Student: A histidine sits on a target helix amid the residues this binder covers. The target is a DNA-binding MarR family transcriptional regulator from Paenibacillus, and the design is a 67-residue minibinder.

Target: MDSKDKIFRQMVSHIAASHQLHYDMTKGMPMDDITPLQYEILEFLTVKQPITLSEISECKGISMPNTSREIRKLTEKGLCEKVEDPEDRRKQYIRLSALGKEKMGMAFGHMRQLFLQQIEHVPEADLARISEALEVLEATIFRANS

Starting binder: SEMEAEVFSELKKNGFPGFGVDEKLAKKYRKAFKKLVDALASGKATDEELQKLLDEYRRLRQEVLNQ

The predicted pose of the binder on its target:
């Protein structure tokens, strides 16, 4: 296995590890009346808003009927809002409301606390190595810096 | 392979949070996800093996979505 293929396989494992970390960091999340699917949509909106229903459906791998239903429920809870394209009123975008942004801020705080606990005992030298590796990744594989 | 590319594309979709999913279902889903990831990451799985693991993963993902 050459070095580039090895790195690709390591990136596959990294994606999986990121999913596991996210699962662990959201345990005990105080999100009253928010289903797992609704939380994933809110989290996605935090990064990608404003976006259309079809964009949410495609990116999250959720059917259009399910996406539409969950957005309606989130809007009824006051967490999302629809914004019309001034150039095309048939085109509607979804974004977080002020309350939605507040809830996602608290969720991020929860995840940050659990992350910090996970690395609490990592020696400073290892933290420096992690930071350096992340810088290399940002300069190479993640160069687009989205 | 094309099968490997399809699996990789599926894995890039975000997972689910650690709350609000039936605990037994969540364990099954996470196990299927890990098996699929390990198979792809090894570089040694056949397309047939990847297809079987992908089908099981997709089935469980749909169950989580449907709750």
């Amino acid at each position: 296995m050459d070095s580039k293929d090895k790195i690709f396989r390591q990136m596959v494992s990294h994606i999986a590890a990121s999913h596991q970390l996210h699962y662990d960091m959201t345990k005990g999340m105080p999100m009253d009346d928010i289903t797992p699917l609704q939380y994933e949509i809110l989290e996605f909106l935090t990064v990608k808003q404003p976006i259309t229903l079809s964009e949410i459906s495609e990116c999250k791998g959720i059917s259009m009927p399910n996406t539409s239903r969950e957005i309606r429920k989130l809007t009824e809870k006051g967490l999302c809002e629809k914004v019309e394209d001034p150039e095309d009123r048939r085109k509607q975008y979804i974004r977080l409301s002020a309350l939605g942004k507040e809830k996602m801020g608290m969720a991020f705080g929860h995840m940050r606390q659990l992350f910090l606990q996970q690395i609490e005992h990592v020696p400073e030298a290892d933290l420096a190595r992690i930071s350096e590796a992340l810088e290399v990744l940002e300069a190479t594989i993640f160069r687009a810096n989205s | 392979s094309e099968m490997e590319a399809e699996v990789f594309s599926e894995l890039k979709k975000n997972g689910f949070p650690g709350f609000g999913v039936d605990e037994k279902l969540a364990k099954k889903y996470r196990k299927a996800f890990k098996k699929l990831v390990d198979a792809l990451a090894s570089g040694k799985a056949t397309d047939e093996e990847l297809q079987k693991l992908l089908d099981e993963y997709r089935r469980l993902r749909q169950e989580v979505l449907n709750q």

Tutor: That histidine is the target's H19, and the binder's F33 lies against it. All structures and binding outcomes here are computed, not measured.

Student: The first trial is K28R, at a helix 2 lysine with no lasting target contact. Is this variant predicted to bind worse than the starting design?

Tutor: No, they're comparable. Arginine keeps the charge and finds no steady partner either, so the starting design remains the running best.

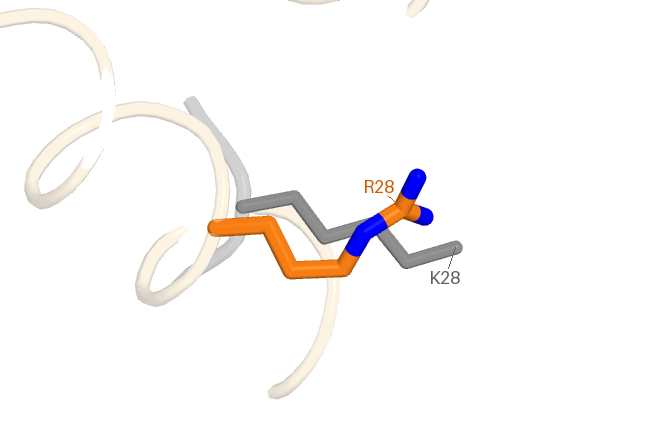
Close-up of K28R, with the old side chain gray and the new one orange; target residues, blue in these close-ups, are too distant to appear. In every panel, a dashed line is a polar contact in that particular model; some don't hold up in repeat predictions, and the text doesn't count them.

Student: Next come P17N, V21Y, A41F and G43W. In the binder's loop, P17 rests against target T26, P36, Y39 and E40, and V21 against P36. Binder A41 meets target V12, and G43 grazes R9. True or false: predicted binding falls below the running best.

Tutor: False; it stays about level, and nothing is kept. Binder N17 meets target H22, T26 and Y39, while the aromatics cover P36, V12 and R9. Helix 1 loses contacts, so gains and losses may cancel.

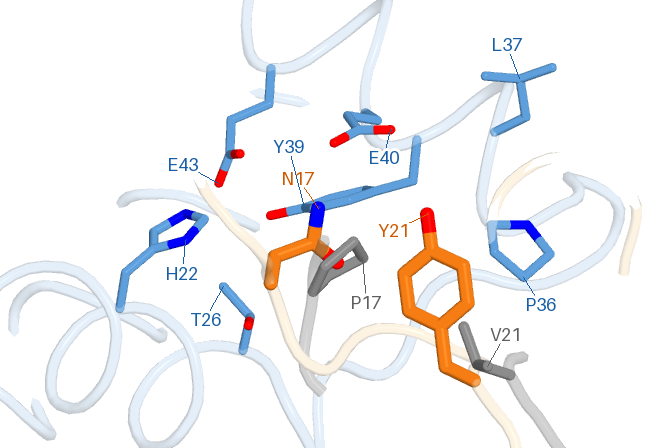
P17N and V21Y with target H22, T26, P36, L37, Y39, E40 and E43.

Student: What happens to predicted binding with F16L, G18P, L40F and Q62E? Binder F16 skims target H22, Y23 and E40, and G18's backbone hydrogen-bonds to T26. Binder L40 touches target V12 and bonds through its backbone to R9, while Q62 hardly reaches the target.

Tutor: It probably deteriorates, and the binder cannot be placed reliably. Proline lacks a backbone NH and restricts the loop, making G18P a suspect, but no swap is isolated.

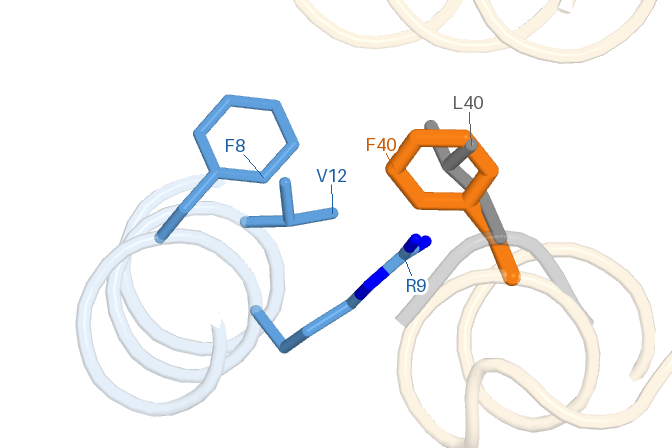
L40F with target F8, R9 and V12.

Student: Now F8M, K12E, A26M and R61Q. Binder F8 nestles against the target's F8, V12 and I15. Binder K12 and A26 brush target I15 and Y23 respectively, and R61 hydrogen-bonds to K60's backbone. Weaker or stronger in the prediction?

Tutor: Neither, so these are dropped. Binder M8 keeps target F8 and I15, M26 reaches Y23, E12 still just brushes I15, and Q61 loses the bond. Methionine may be an adequate greasy substitute for the ring.

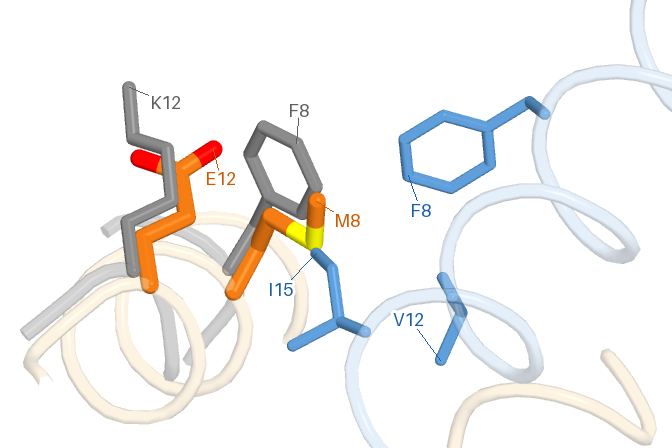
F8M and K12E with target F8, V12 and I15.

Student: N14G changes a loop asparagine in slight contact with target H19, E40 and K60. Is the variant expected to bind less or more avidly?

Tutor: More avidly, and it becomes the running best. Glycine only grazes H19, and binder K13 and L65 lose contacts, so the contacts don't explain the gain. Perhaps glycine's backbone freedom eases the turn out of helix 1.

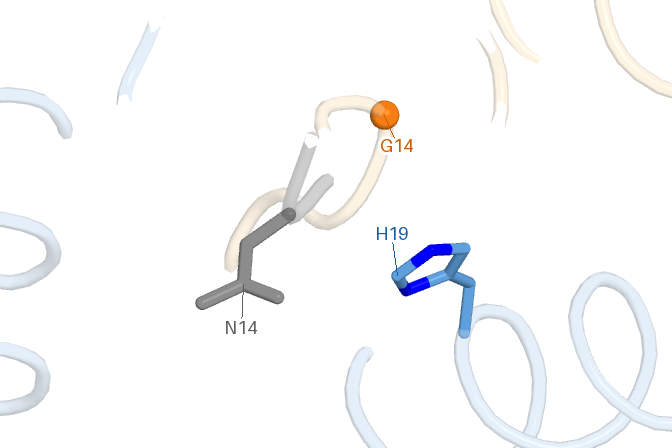
N14G near target H19, with the old binder laid onto the new pose.

Student: G20S replaces a loop glycine that just reaches target P36. Does it retain less predicted affinity than the running best?

Tutor: No, about the same, and it isn't kept. Serine settles against P36, but binder L11 loses a backbone bond to H19. There seems to be room for a small side chain, without any benefit.

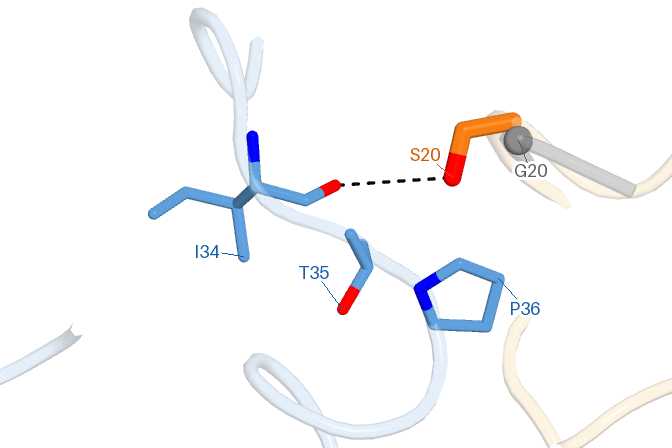
G20S with target I34, T35 and P36.

Student: Binder E4, in helix 1, forms a salt bridge with target R9. Is the E4D variant predicted to bind worse?

Tutor: No, they're comparable, so E4 stays. The shorter aspartate makes no stable contact, which suggests the bridge contributes little.

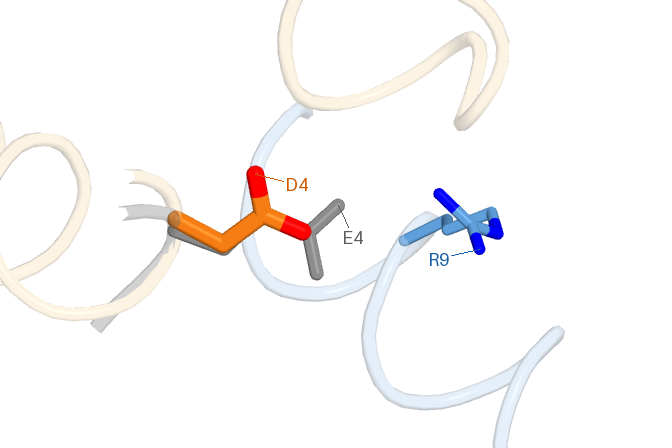
E4D with target R9.

Student: S9K and K13R both lie in helix 1. S9 has no regular partner, and K13 lightly touches target E58, C59 and G61. True or false: the pair weakens predicted binding.

Tutor: False; it binds better in the model, and both swaps carry forward. Each forms a salt bridge with target E58. R13 also lies along K60 and G61, with a backbone bond to K60. Long positive side chains plausibly suit this acidic spot, though the credit can't be divided.

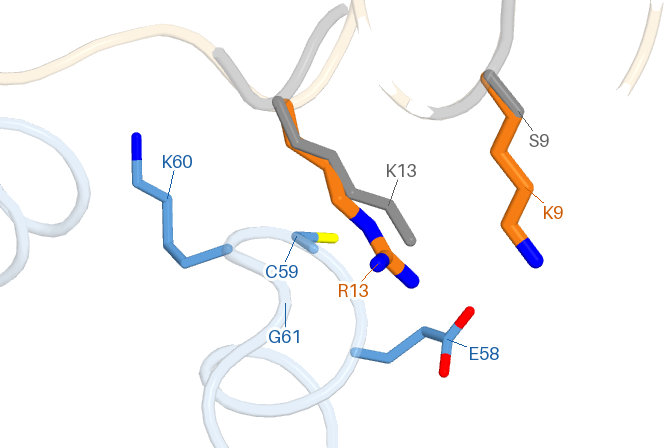
K13R and S9K with target E58, C59, K60 and G61.

Student: What happens to predicted binding with P17H, replacing the loop proline that lies against target T26, P36, Y39 and E40?

Tutor: It probably deteriorates. Histidine keeps those neighbors and adds a hydrogen bond to P36's backbone, although binder V21 slips off P36. The spot may prefer a compact residue, with the extra bond failing to pay for the bulk.

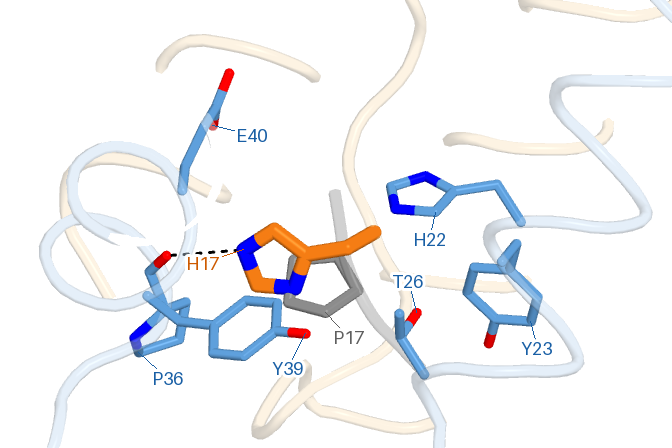
P17H with target H22, Y23, T26, P36, Y39 and E40.

Student: A41N replaces the helix 2 alanine touching target V12. Is the modelled binding weaker or stronger?

Tutor: Neither, so alanine stays. Asparagine keeps V12 and adds hydrogen bonds with target R9 and S13. Such bonds may merely replace those the same groups make with water.

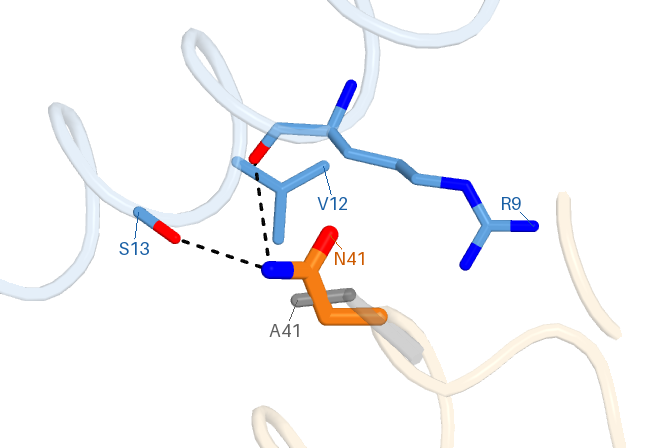
A41N with target R9, V12 and S13.

Student: Then G14N with A41Q. Binder G14 grazes target H19, and A41 touches V12. Less or more avid binding, by prediction?

Tutor: Less avid. Q41 keeps V12 and bonds to target S13 and the R9 backbone. N14 makes only glancing contacts, and binder R13's backbone bond shifts from K60 to H19. Undoing the helpful glycine is the likelier cause, though A41Q isn't tested alone.

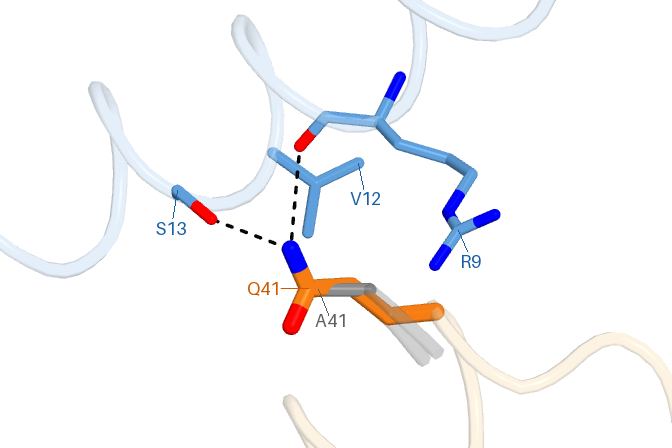
A41Q with target R9, V12 and S13.

Student: P17R puts arginine where proline meets target T26, P36, Y39 and E40. Does it retain less predicted affinity?

Tutor: Yes, it retains less. Of those neighbors it keeps only E40, and forms no salt bridge there. Like histidine, it may be too large for the spot, and it gives up proline's rigidity.

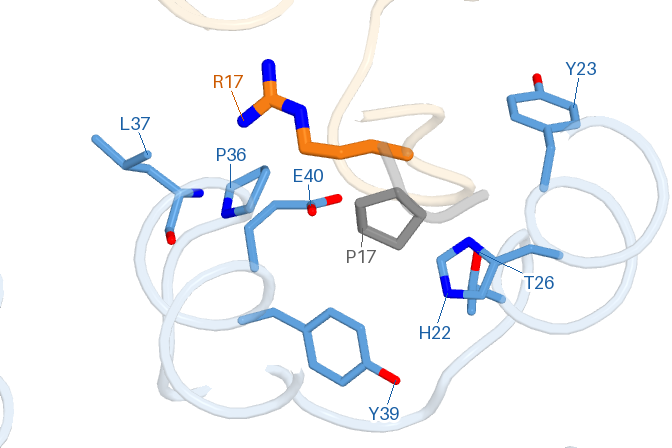
P17R with target H22, Y23, T26, P36, L37, Y39 and E40.

Student: Binder L11, in helix 1, hydrogen-bonds through its backbone to target H19. Is L11Q predicted to bind worse?

Tutor: No, they're comparable, and leucine stays. Glutamine keeps that bond, touches target V12 and I15, and bonds to V12's backbone. Burying a flexible polar side chain may cost what those contacts earn.

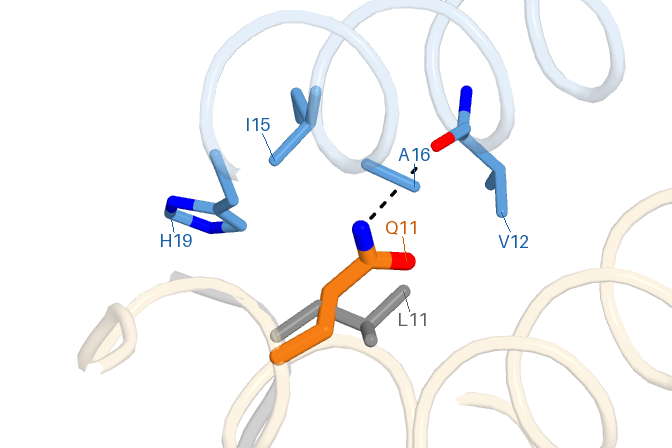
L11Q with target V12, I15, A16 and H19.

Student: L40A trims the helix 2 leucine that touches target V12 and bonds through its backbone to R9. True or false: predicted binding drops.

Tutor: False; it holds about level, and the swap isn't kept. The V12 contact goes but the backbone bond survives, so the side chain seems dispensable.

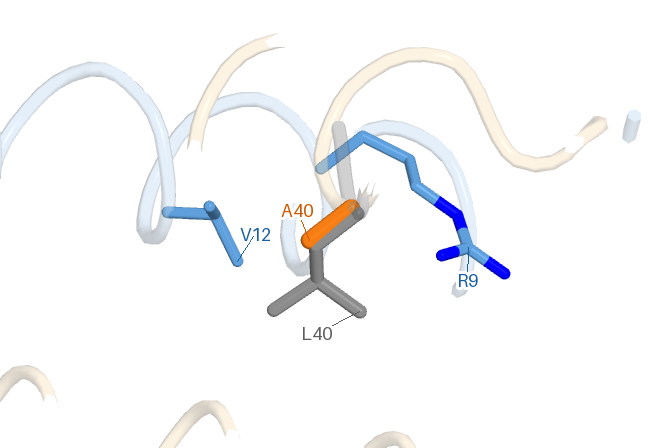
L40A with target R9 and V12.

Student: What happens to predicted binding with L11N, again at the leucine whose backbone bonds to target H19?

Tutor: It probably improves, giving a new running best. Asparagine keeps the H19 bond, bonds to target V12's backbone and lies against I15 and A16. Binder F16 also gains target P36. Glutamine makes the V12 bond too, so the advantage may be a shorter side chain that fits more snugly with less flexibility to lose.

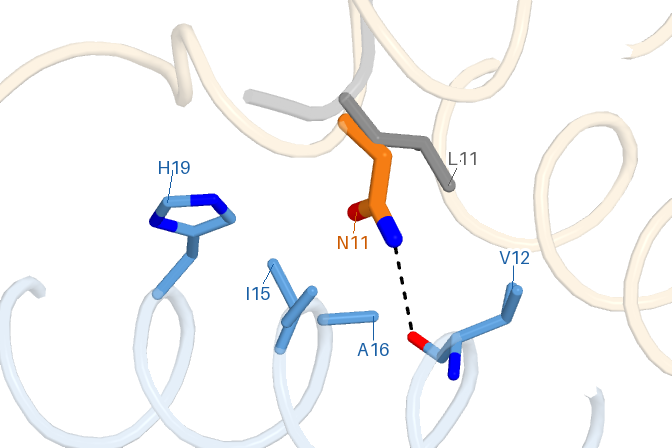
L11N with target V12, I15, A16 and H19.

Student: Now K12V, F33Y, K34H and V37A. Binder K12 skims target I15 and H19. In helix 2, F33 covers A16 and H19, K34 has no steady partner, and V37 meets target V12 and A16. Weaker or stronger, as computed?

Tutor: Stronger, and all are carried forward. Binder V12 makes a backbone bond to H19, and Y33 keeps the old ring's contacts. H34 touches A16 and hydrogen-bonds to Q20, while A37 nearly loses contact. The helices may fit together better, but no single swap can claim the gain.

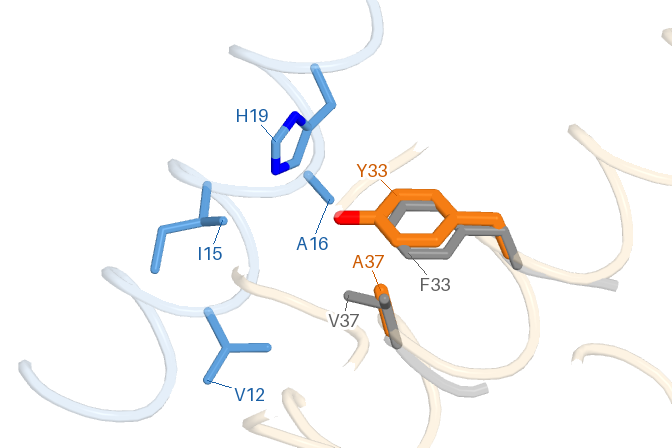
F33Y and V37A with target V12, I15, A16 and H19.

Student: Consider P17I, A37V, L40Y and R61K. Binder P17 sits against target T26, P36, Y39 and E40, and A37 grazes V12 and A16. L40 touches target V12 with its backbone bonded to R9, and R61 bonds to K60's backbone. Is binding expected to be less or more avid?

Tutor: Far less avid. I17 loses T26 and K61 loses the hydrogen bond, while V37 regains its contacts and Y40 keeps leucine's. Binder E4, F8 and F16 also shed contacts. The earlier swaps at 17 cast suspicion on P17I, but any of these could contribute.

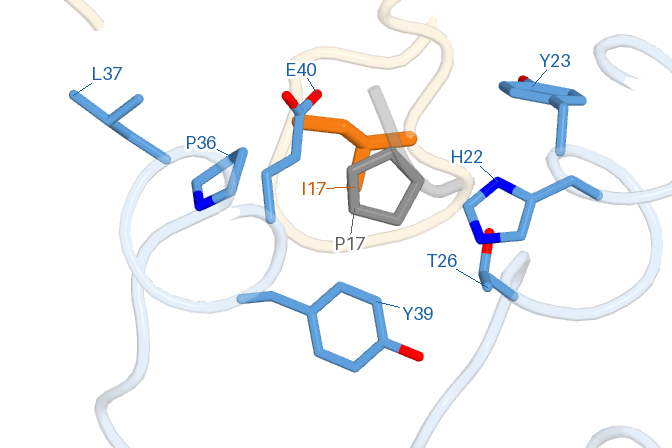
P17I with target H22, Y23, T26, P36, L37, Y39 and E40.

Student: E2P changes a residue at the start of helix 1 with no persistent target contact. Does it retain less predicted affinity?

Tutor: No, about the same, and it isn't kept. Proline makes no steady contact either, and a helix's first turn usually tolerates it.

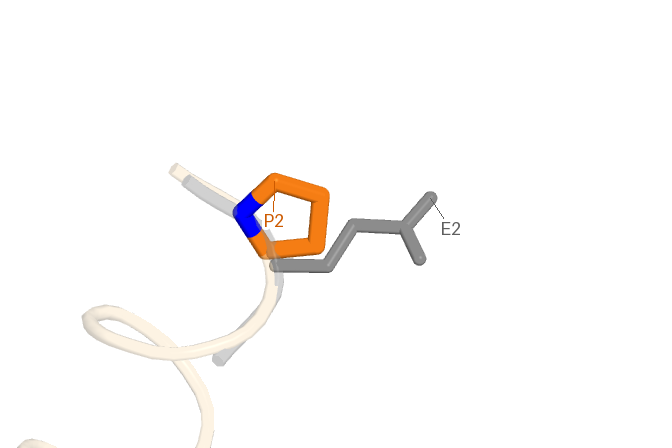
E2P, with no target residue near enough to draw.

Student: Which design is best overall?

Tutor: The one carrying S9K, L11N, K12V, K13R, N14G, F33Y, K34H and V37A. It is predicted to bind far better than the start, with a confidently modelled interface.

Final binder: SEMEAEVFKENVRGGFPGFGVDEKLAKKYRKAYHKLADALASGKATDEELQKLLDEYRRLRQEVLNQ

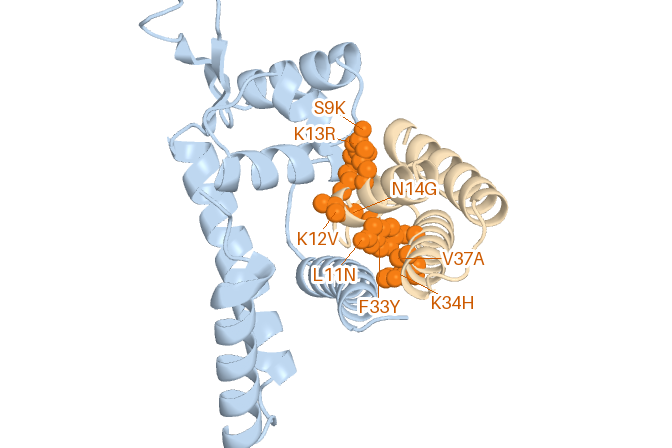
The whole final complex, with the target pale blue, the binder pale orange and side chains that differ from the start as orange spheres.

Student: So what does this target want from a binder?

Tutor: Along the target helix from F8 to Y23, the predictions favor a hydrophobic residue at binder position 8, a short amide at 11, an aromatic at 33 against H19, and hydrogen-bonding side chains at 30 and 34 for Q20. Valine at 12 and alanine at 37 belong to the same improved group as Y33 and H34. Lysine at 9 and arginine at 13 are favored as a pair near target E58, although the final model shows R13 bonding to the E58 and C59 backbone in place of the salt bridges.

In the binder's loop, they favor glycine at 14 and proline at 17. F16, G18 and F19 are never tested alone, but the rings cover the target's surface around M29, M31, P36 and Y39, and G18 bonds to T26. The predictions argue against large residues at 17 and, less certainly, proline at 18 or aromatics at 40. They show no reward for extra polar contacts at 41 alone.